# Side-chain substitutions in a minibinder against a Lin1244/Lin1753-like protein

The target is a Lin1244/Lin1753-like N-terminal domain-containing protein from Veillonellaceae, and the starting design is a 66-residue minibinder. All structures and binding outcomes here are computed, not measured.

Target sequence: MGKSIALSCGFMSNLRVRMLKNRMGTDALMIIVSMLCRYDEKSKCIPMSEENIFRAAESANSCEEFVKDVLDEAIMLDIFKSVNLFDDMDGQCVHYNGLIPNKELCTGLWKK

Starting design: SMKGMSPEEKETYLQTKEMIKSRVQQLVDLEEFKVALKTLRENGIDEATISIDEESGKIVVKPIFN

Here is the predicted structure of the unmutated complex.
């Protein structure tokens, strides 16, 4: 569990978030919320790791393929910005994409 | 912040914070989450931290006081 993101109380009324809900349903919103809760202080983003994708799918009672589709749409809607990550696990270089939420949704990333 | 407040103003501020906390620190599903954020906005709170309770799968919302 890393530090939490300071989420705008206008999150549910944000136009981009409402567009995502309209296009992909309420499960998509639960996926976004799950990912926001997975911010990693070390990488300063939300890793799109296998673990985080699985947990998002569980939170929305959905599957990992749908999670990936939702995150692709969130990037297209500028809810998230995608970044590249590299991680060194047991001498292996493993890379993931990471997500940075739009400042409209996070009023201060590391307030605290 | 409570700097420059009288003792009465400090007590009112703290009571207001406790009232807001009691309204929104419950475990919530997504529809209740929408209501919680609206309630915080109506009480002058612009941001909150969130987490997911692993056991219930519900959202925990904590207001951020400035």
């Amino acid at each position: 569990m890393g530090k939490s993101i300071a989420l705008s109380c206008g999150f549910m009324s944000n136009l981009r978030v409402r567009m995502l809900k309209n296009r992909m349903g309420t499960d998509a919103l639960m996926i976004i919320v799950s990912m926001l809760c997975r911010y990693d202080e070390k990488s300063k983003c939300i890793p799109m790791s296998e673990e985080n994708i699985f947990r998002a799918a569980e939170s929305a009672n959905s599957c990992e393929e749908f999670v990936k589709d939702v995150l692709d749409e969130a990037i297209m809607l500028d809810i998230f910005k995608s970044v590249n990550l590299f991680d060194d696990m047991d001498g292996q270089c493993v890379h993931y994409n990471g997500l940075i939420p739009n400042k409209e949704l996070c009023t201060g990333l590391w307030k605290k | 912040s409570m700097k420059g407040m009288s003792p009465e103003e400090k007590e009112t501020y703290l009571q207001t914070k406790e009232m807001i906390k009691s309204r929104v620190q419950q475990l919530v599903d997504l529809e209740e989450f929408k209501v919680a954020l609206k309630t915080l906005r109506e009480n002058g709170i612009d941001e909150a931290t969130i987490s997911i309770d692993e056991e219930s799968g519900k959202i925990v919302v904590k207001p951020i006081f400035n």

The binder's second helix lays Leu30, Phe33, Leu37 and Leu40 across a largely nonpolar target surface that includes Leu7, Cys9, Phe11, Met12 and Leu29. Its second strand and the preceding loop hydrogen-bond, backbone to backbone, with target Leu7 and Cys9. Farther along, binder Ile50, Ile52 and Ile59 rest against the target helix bearing Met30, Val33 and Cys37.

Each mutant is compared with the reference, the best design so far.

## 1. F33L/L40R

Binder Phe33 sits against target Leu7, Phe11 and Met12, and binder Leu40 against target Cys9. The mutant is computed to be unfavorable. The new leucine loses target Phe11, while the arginine still reaches Cys9. Either the smaller side chain or the added charge could be responsible.

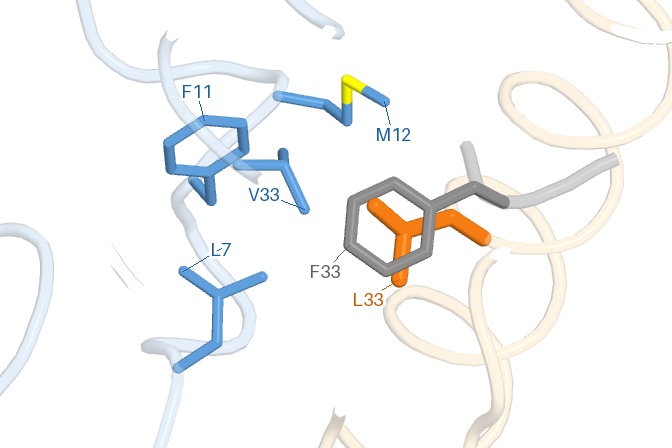
F33L beside target Leu7, Phe11 and Met12, with the old side chain gray, the new one orange and target residues blue. Each close-up shows one of several predicted models, with close polar atoms joined by dashes; a bond that most other predictions lack is treated as absent in the text.

## 2. F33I/D46F

Binder Phe33 changes again, together with loop residue Asp46, whose backbone bonds to target Cys9. Predicted binding is much weaker. The backbone bond survives, but the isoleucine touches only target Met12. A β-branched side chain may fit this helical site poorly, though the phenylalanine at 46 could also contribute.

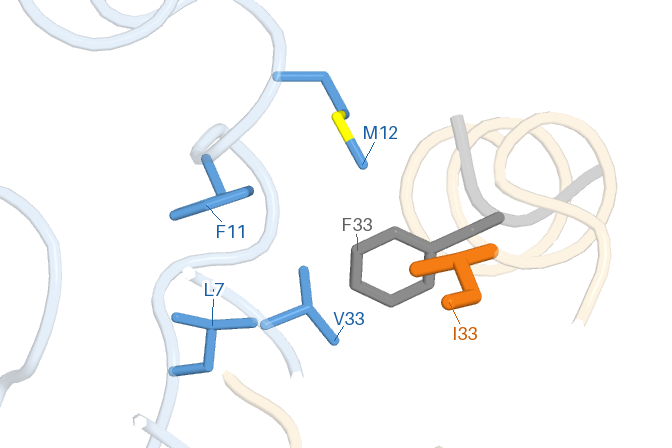
F33I with target Leu7, Phe11 and Met12.

## 3. I45V/E54Q

Binder Ile45 grazes target Cys9, and binder Glu54 forms a salt bridge with target Arg38. Predicted binding is essentially unchanged, so the reference stays. The valine remains peripheral, and the glutamine gives up the bridge and only brushes target Arg55. That ion pair seems to be worth little, as is common in exposed loops.

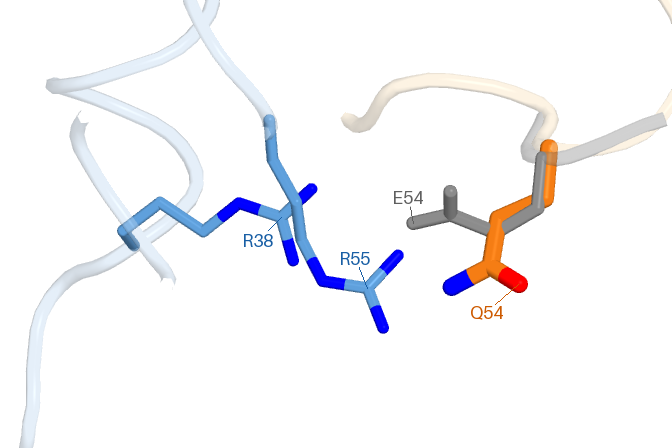
E54Q with target Arg38 and Arg55.

## 4. F33V/A48V

The binder's Phe33 ring, lying on target Leu7, Phe11 and Met12, becomes valine, as does binder Ala48, whose backbone bonds to target Leu7. The result is a large predicted loss. Binder Val48 adds side-chain contact with that leucine, but position 33 retains only target Met12. The resemblance to isoleucine again points to β-branching at 33.

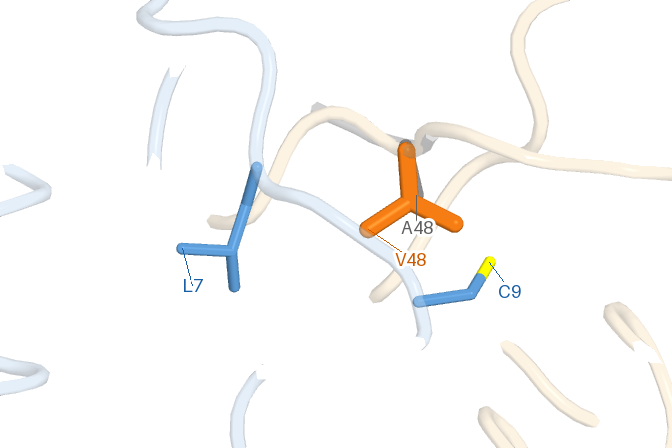
A48V with target Leu7 and Cys9.

## 5. D46Q/I50V

Binder Asp46 holds target Cys9 through the backbone, while binder Ile50 lies against target Leu7 and Cys37. The pair is computed to be neutral and is not kept. The glutamine preserves the backbone bond. The valine loses target Cys37 but gains a backbone bond to target Ile5, perhaps an even trade.

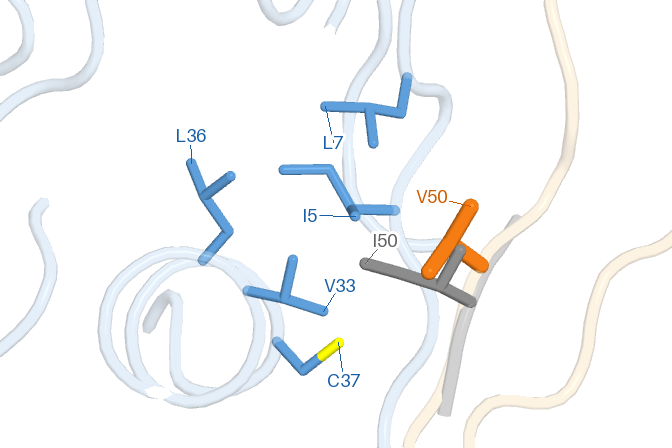
I50V with target Ile5, Leu7 and Cys37.

## 6. K34L/E54K

Binder Lys34 touches target Met12 and lies near the like-charged target Lys21, while binder Glu54 pairs with target Arg38. Predicted binding hardly moves, and the reference stands. The leucine contacts target Phe11 and Met12, although binder Phe33 lets go of Phe11, and the new lysine finds no steady partner. The effects may cancel, or each may simply be small.

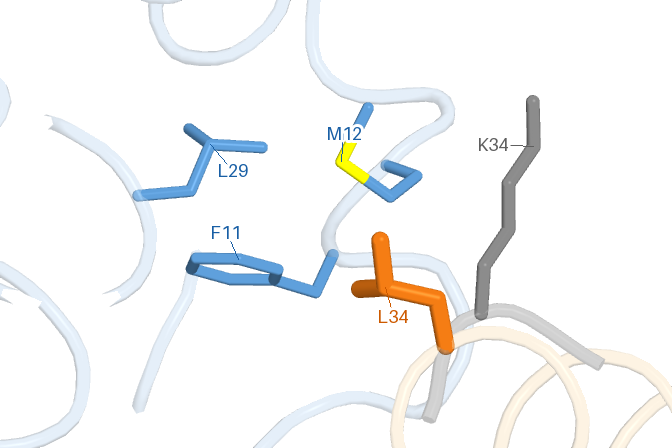
K34L with target Phe11, Met12 and Leu29.

## 7. L37F/L40Y

Binder Leu37 and Leu40 both lean on target Cys9. With aromatics in their place, the mutant is expected to be a far weaker binder. The complex cannot be modelled reliably, so there are no new contacts to read. Crowding around the target's Cys9 loop is a plausible cause.

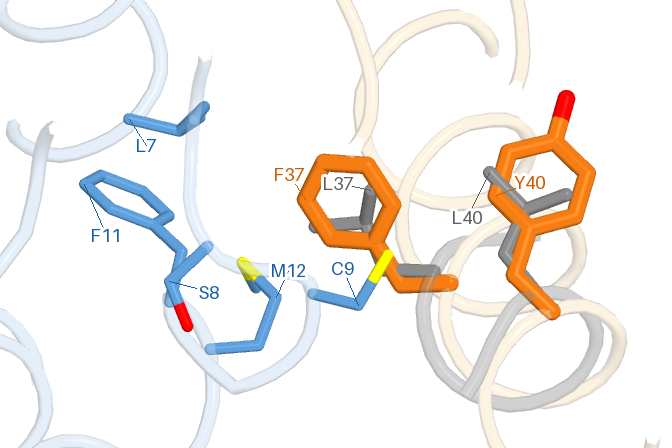
L37F/L40Y with target Cys9, Phe11 and Met12.

## 8. F33L/A48V

Two earlier substitutions now meet, replacing binder Phe33, on target Leu7, Phe11 and Met12, and binder Ala48, backbone-bonded to Leu7. The combination is computed to be favorable and becomes the reference.

Binder Val48 keeps the bond and adds nonpolar contact with target Leu7, and valine suits a strand. Binder Leu33 touches only target Met12, and binder Leu40 slips off target Cys9. Mutant 4 differs solely in having valine at 33, so leucine is clearly preferred there. Both touch the same target residue, so the reason may be leucine's greater ease in a helix.

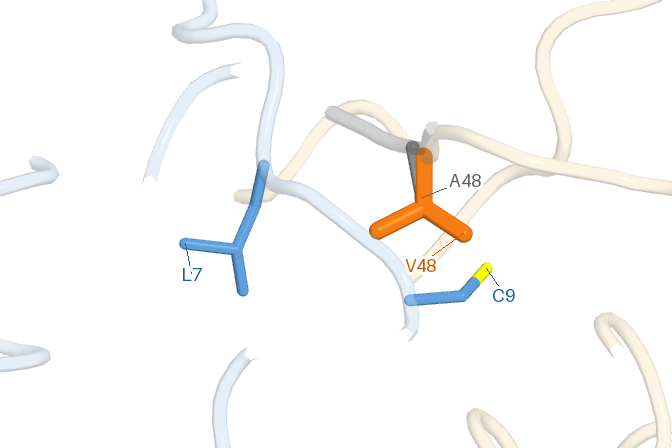
A48V alongside target Leu7 and Cys9.

## 9. L37A/D46P

Binder Leu37 meets target Cys9 with its side chain, and binder Asp46 does so with its backbone. Predicted binding falls sharply, and the binder's placement becomes uncertain. Alanine removes most of the nonpolar side chain, while proline constrains the loop and lacks an amide hydrogen. Either could undo the hold on target Cys9.

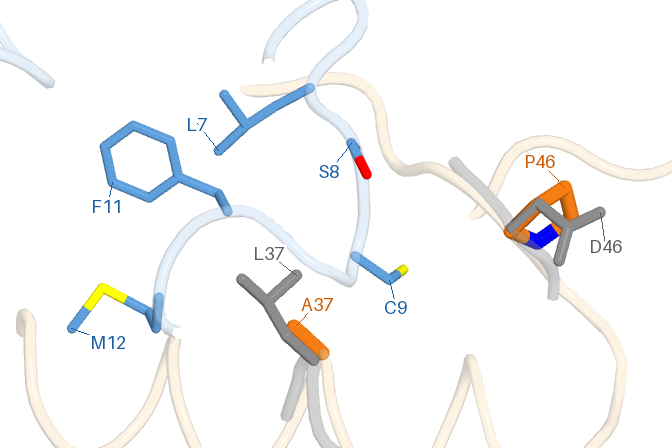
L37A/D46P with target Leu7, Ser8 and Cys9.

## 10. R41Y/E47L

In the reference, binder Arg41 touches target Cys9, and binder Glu47 lies against target Ala6 and Thr107. There is no appreciable predicted change, and neither substitution is kept. The tyrosine still meets target Cys9 and the leucine target Thr107, suggesting that neither charge is essential.

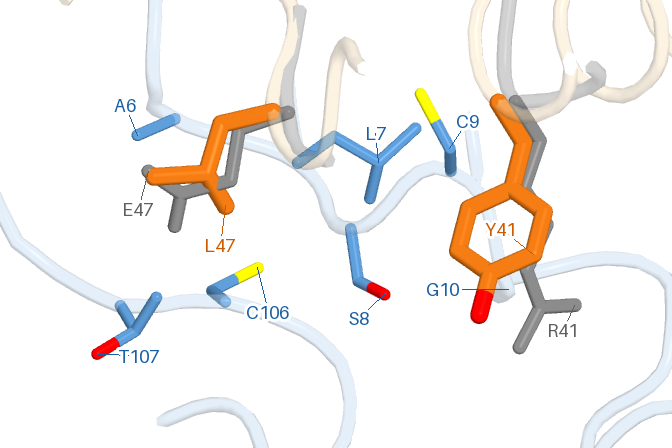
R41Y/E47L with target Ala6, Cys9 and Thr107.

## 11. S22T/V60A

Neither Ser22, in the binder's first helix, nor Val60, in its third strand, makes lasting contact with the target. The mutant gives a predicted gain and is the new reference. The new residues also stay off the target, although binder Leu40 returns to target Cys9. The contacts offer no direct explanation; a subtle adjustment of the binder's fold is possible.

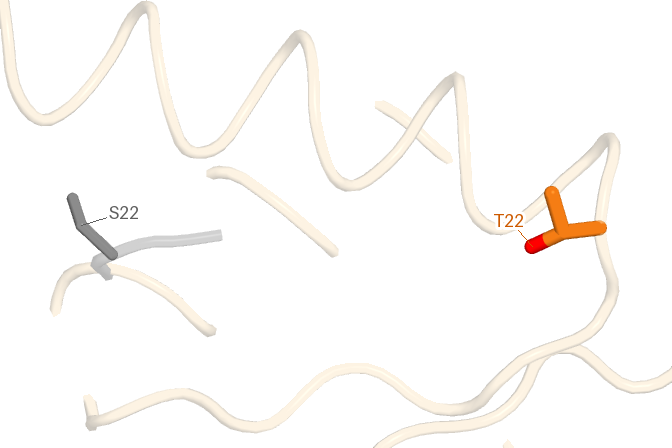
S22T, with the old binder overlaid on the new pose and no target residue near enough to draw.

## 12. D46F/V48Y

Binder Asp46 and Val48 make the backbone bonds to target Cys9 and Leu7, and the valine's side chain also touches that leucine. The pair is computed to be strongly unfavorable, with no dependable model of the complex. Tyrosine may be too bulky at 48, but D46F also featured in mutant 2 and remains suspect.

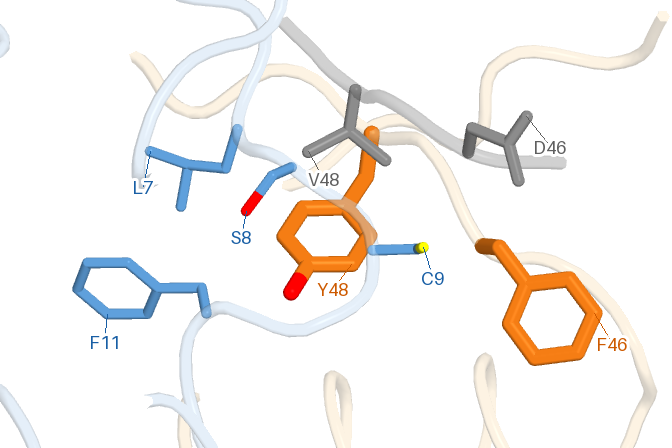
D46F/V48Y with target Leu7, Cys9 and Phe11.

## 13. D46T/V48A

The same binder positions, facing target Cys9 and Leu7, now take threonine and the original alanine. Predicted binding is weaker. The backbone bonds persist, but position 48 loses its side-chain contact with target Leu7. This fits a useful role for valine, though the threonine's effect cannot be separated.

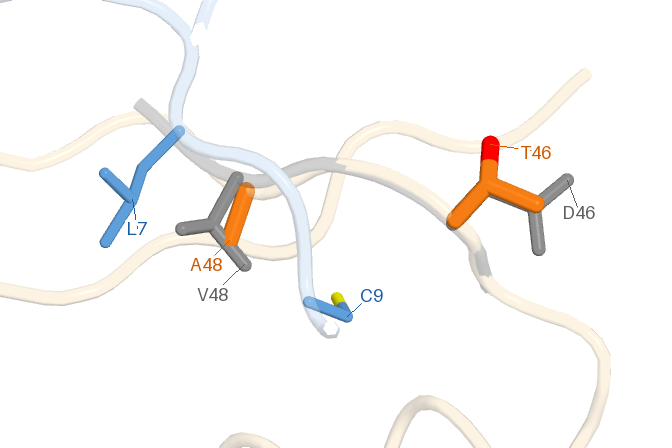
D46T/V48A with target Leu7 and Cys9.

## 14. L30F/E47Y

Binder Leu30 nestles against target Thr26, Leu29 and Met30, and binder Glu47 hydrogen-bonds to target Thr107. This mutant is expected to be a weaker binder. Both rings reach farther, the phenylalanine to target Met12 and Val33 and the tyrosine to target Ala6, Leu7 and Ser8. However, the hydrogen bond disappears and binder Ile59 loses target Met30, so the added bulk may disturb an existing fit.

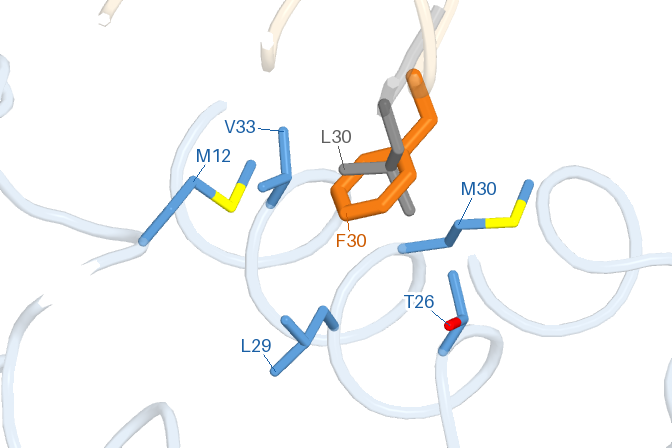
L30F with target Met12, Thr26, Leu29, Met30 and Val33.

## 15. V24G/I59W

Binder Val24 lies in a loop with no steady target partner, while binder Ile59 rests on target Met30 and Val33. Predicted binding is stronger, and both substitutions enter the reference. The tryptophan keeps the same partners, and the glycine has none. Elsewhere, binder Leu30 gains target Met12, and binder Ile52 gains target Arg38. The broad indole may cover the target helix better, though glycine could also help by relaxing the loop.

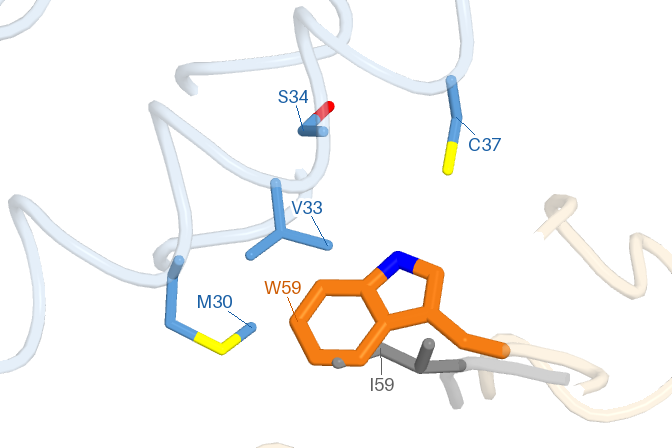
I59W with target Met30, Val33, Ser34 and Cys37.

## 16. V48M/E54D

Binder Val48 touches target Leu7, while binder Glu54 now only skims target Arg38 and Arg55. The computed effect is neutral, leaving the reference in place. The methionine keeps the backbone bond and shifts its side-chain contact to target Cys9, apparently a fair exchange. The aspartate makes no lasting contact.

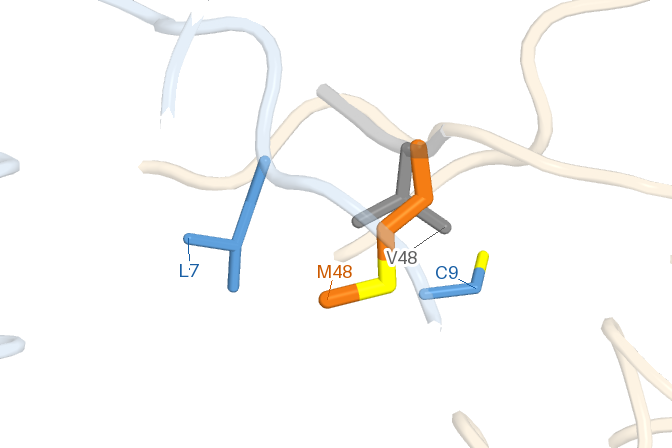
V48M with target Leu7 and Cys9.

## The final design and what the target wants

The best design is mutant 15, carrying S22T/V24G/F33L/A48V/I59W/V60A. Its interface is confidently modelled, and its predicted binding is far stronger than that of the starting design.

Final sequence: SMKGMSPEEKETYLQTKEMIKTRGQQLVDLEELKVALKTLRENGIDEVTISIDEESGKWAVKPIFN

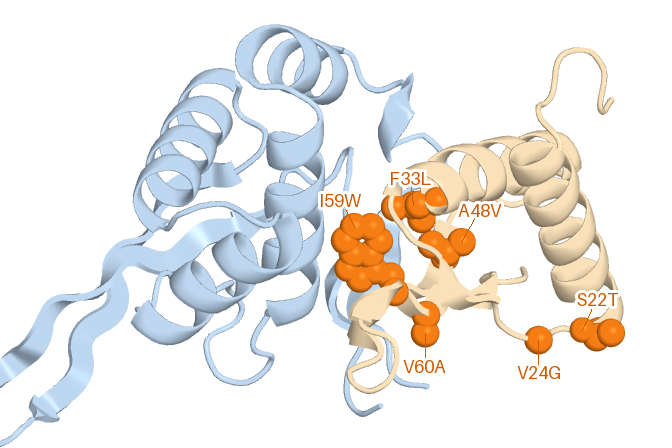
The final complex, with the target pale blue, the binder pale orange and side chains that differ from the start as orange spheres.

The predictions favor a binder that pairs its backbone at 46, 48 and 50 with target Cys9, Leu7 and Ile5, and surrounds those bonds with moderately sized nonpolar side chains. Position 48 does well with valine and appears to tolerate methionine. On the binder's helix, leucines are favored at 30, 33, 37 and 40, facing target Leu29, Met12 and Cys9. Binder Ile50, Ile52 and Trp59 cover the target helix from Met30 to Arg38. Charges at binder positions 34, 41, 47 and 54 seem to matter less.

The predictions argue against β-branched residues at binder position 33, aromatic bulk at 30, 37, 40, 46 or 48, and alanine at 37 combined with proline at 46. Because the substitutions came in pairs, most of these single-position preferences remain inferences.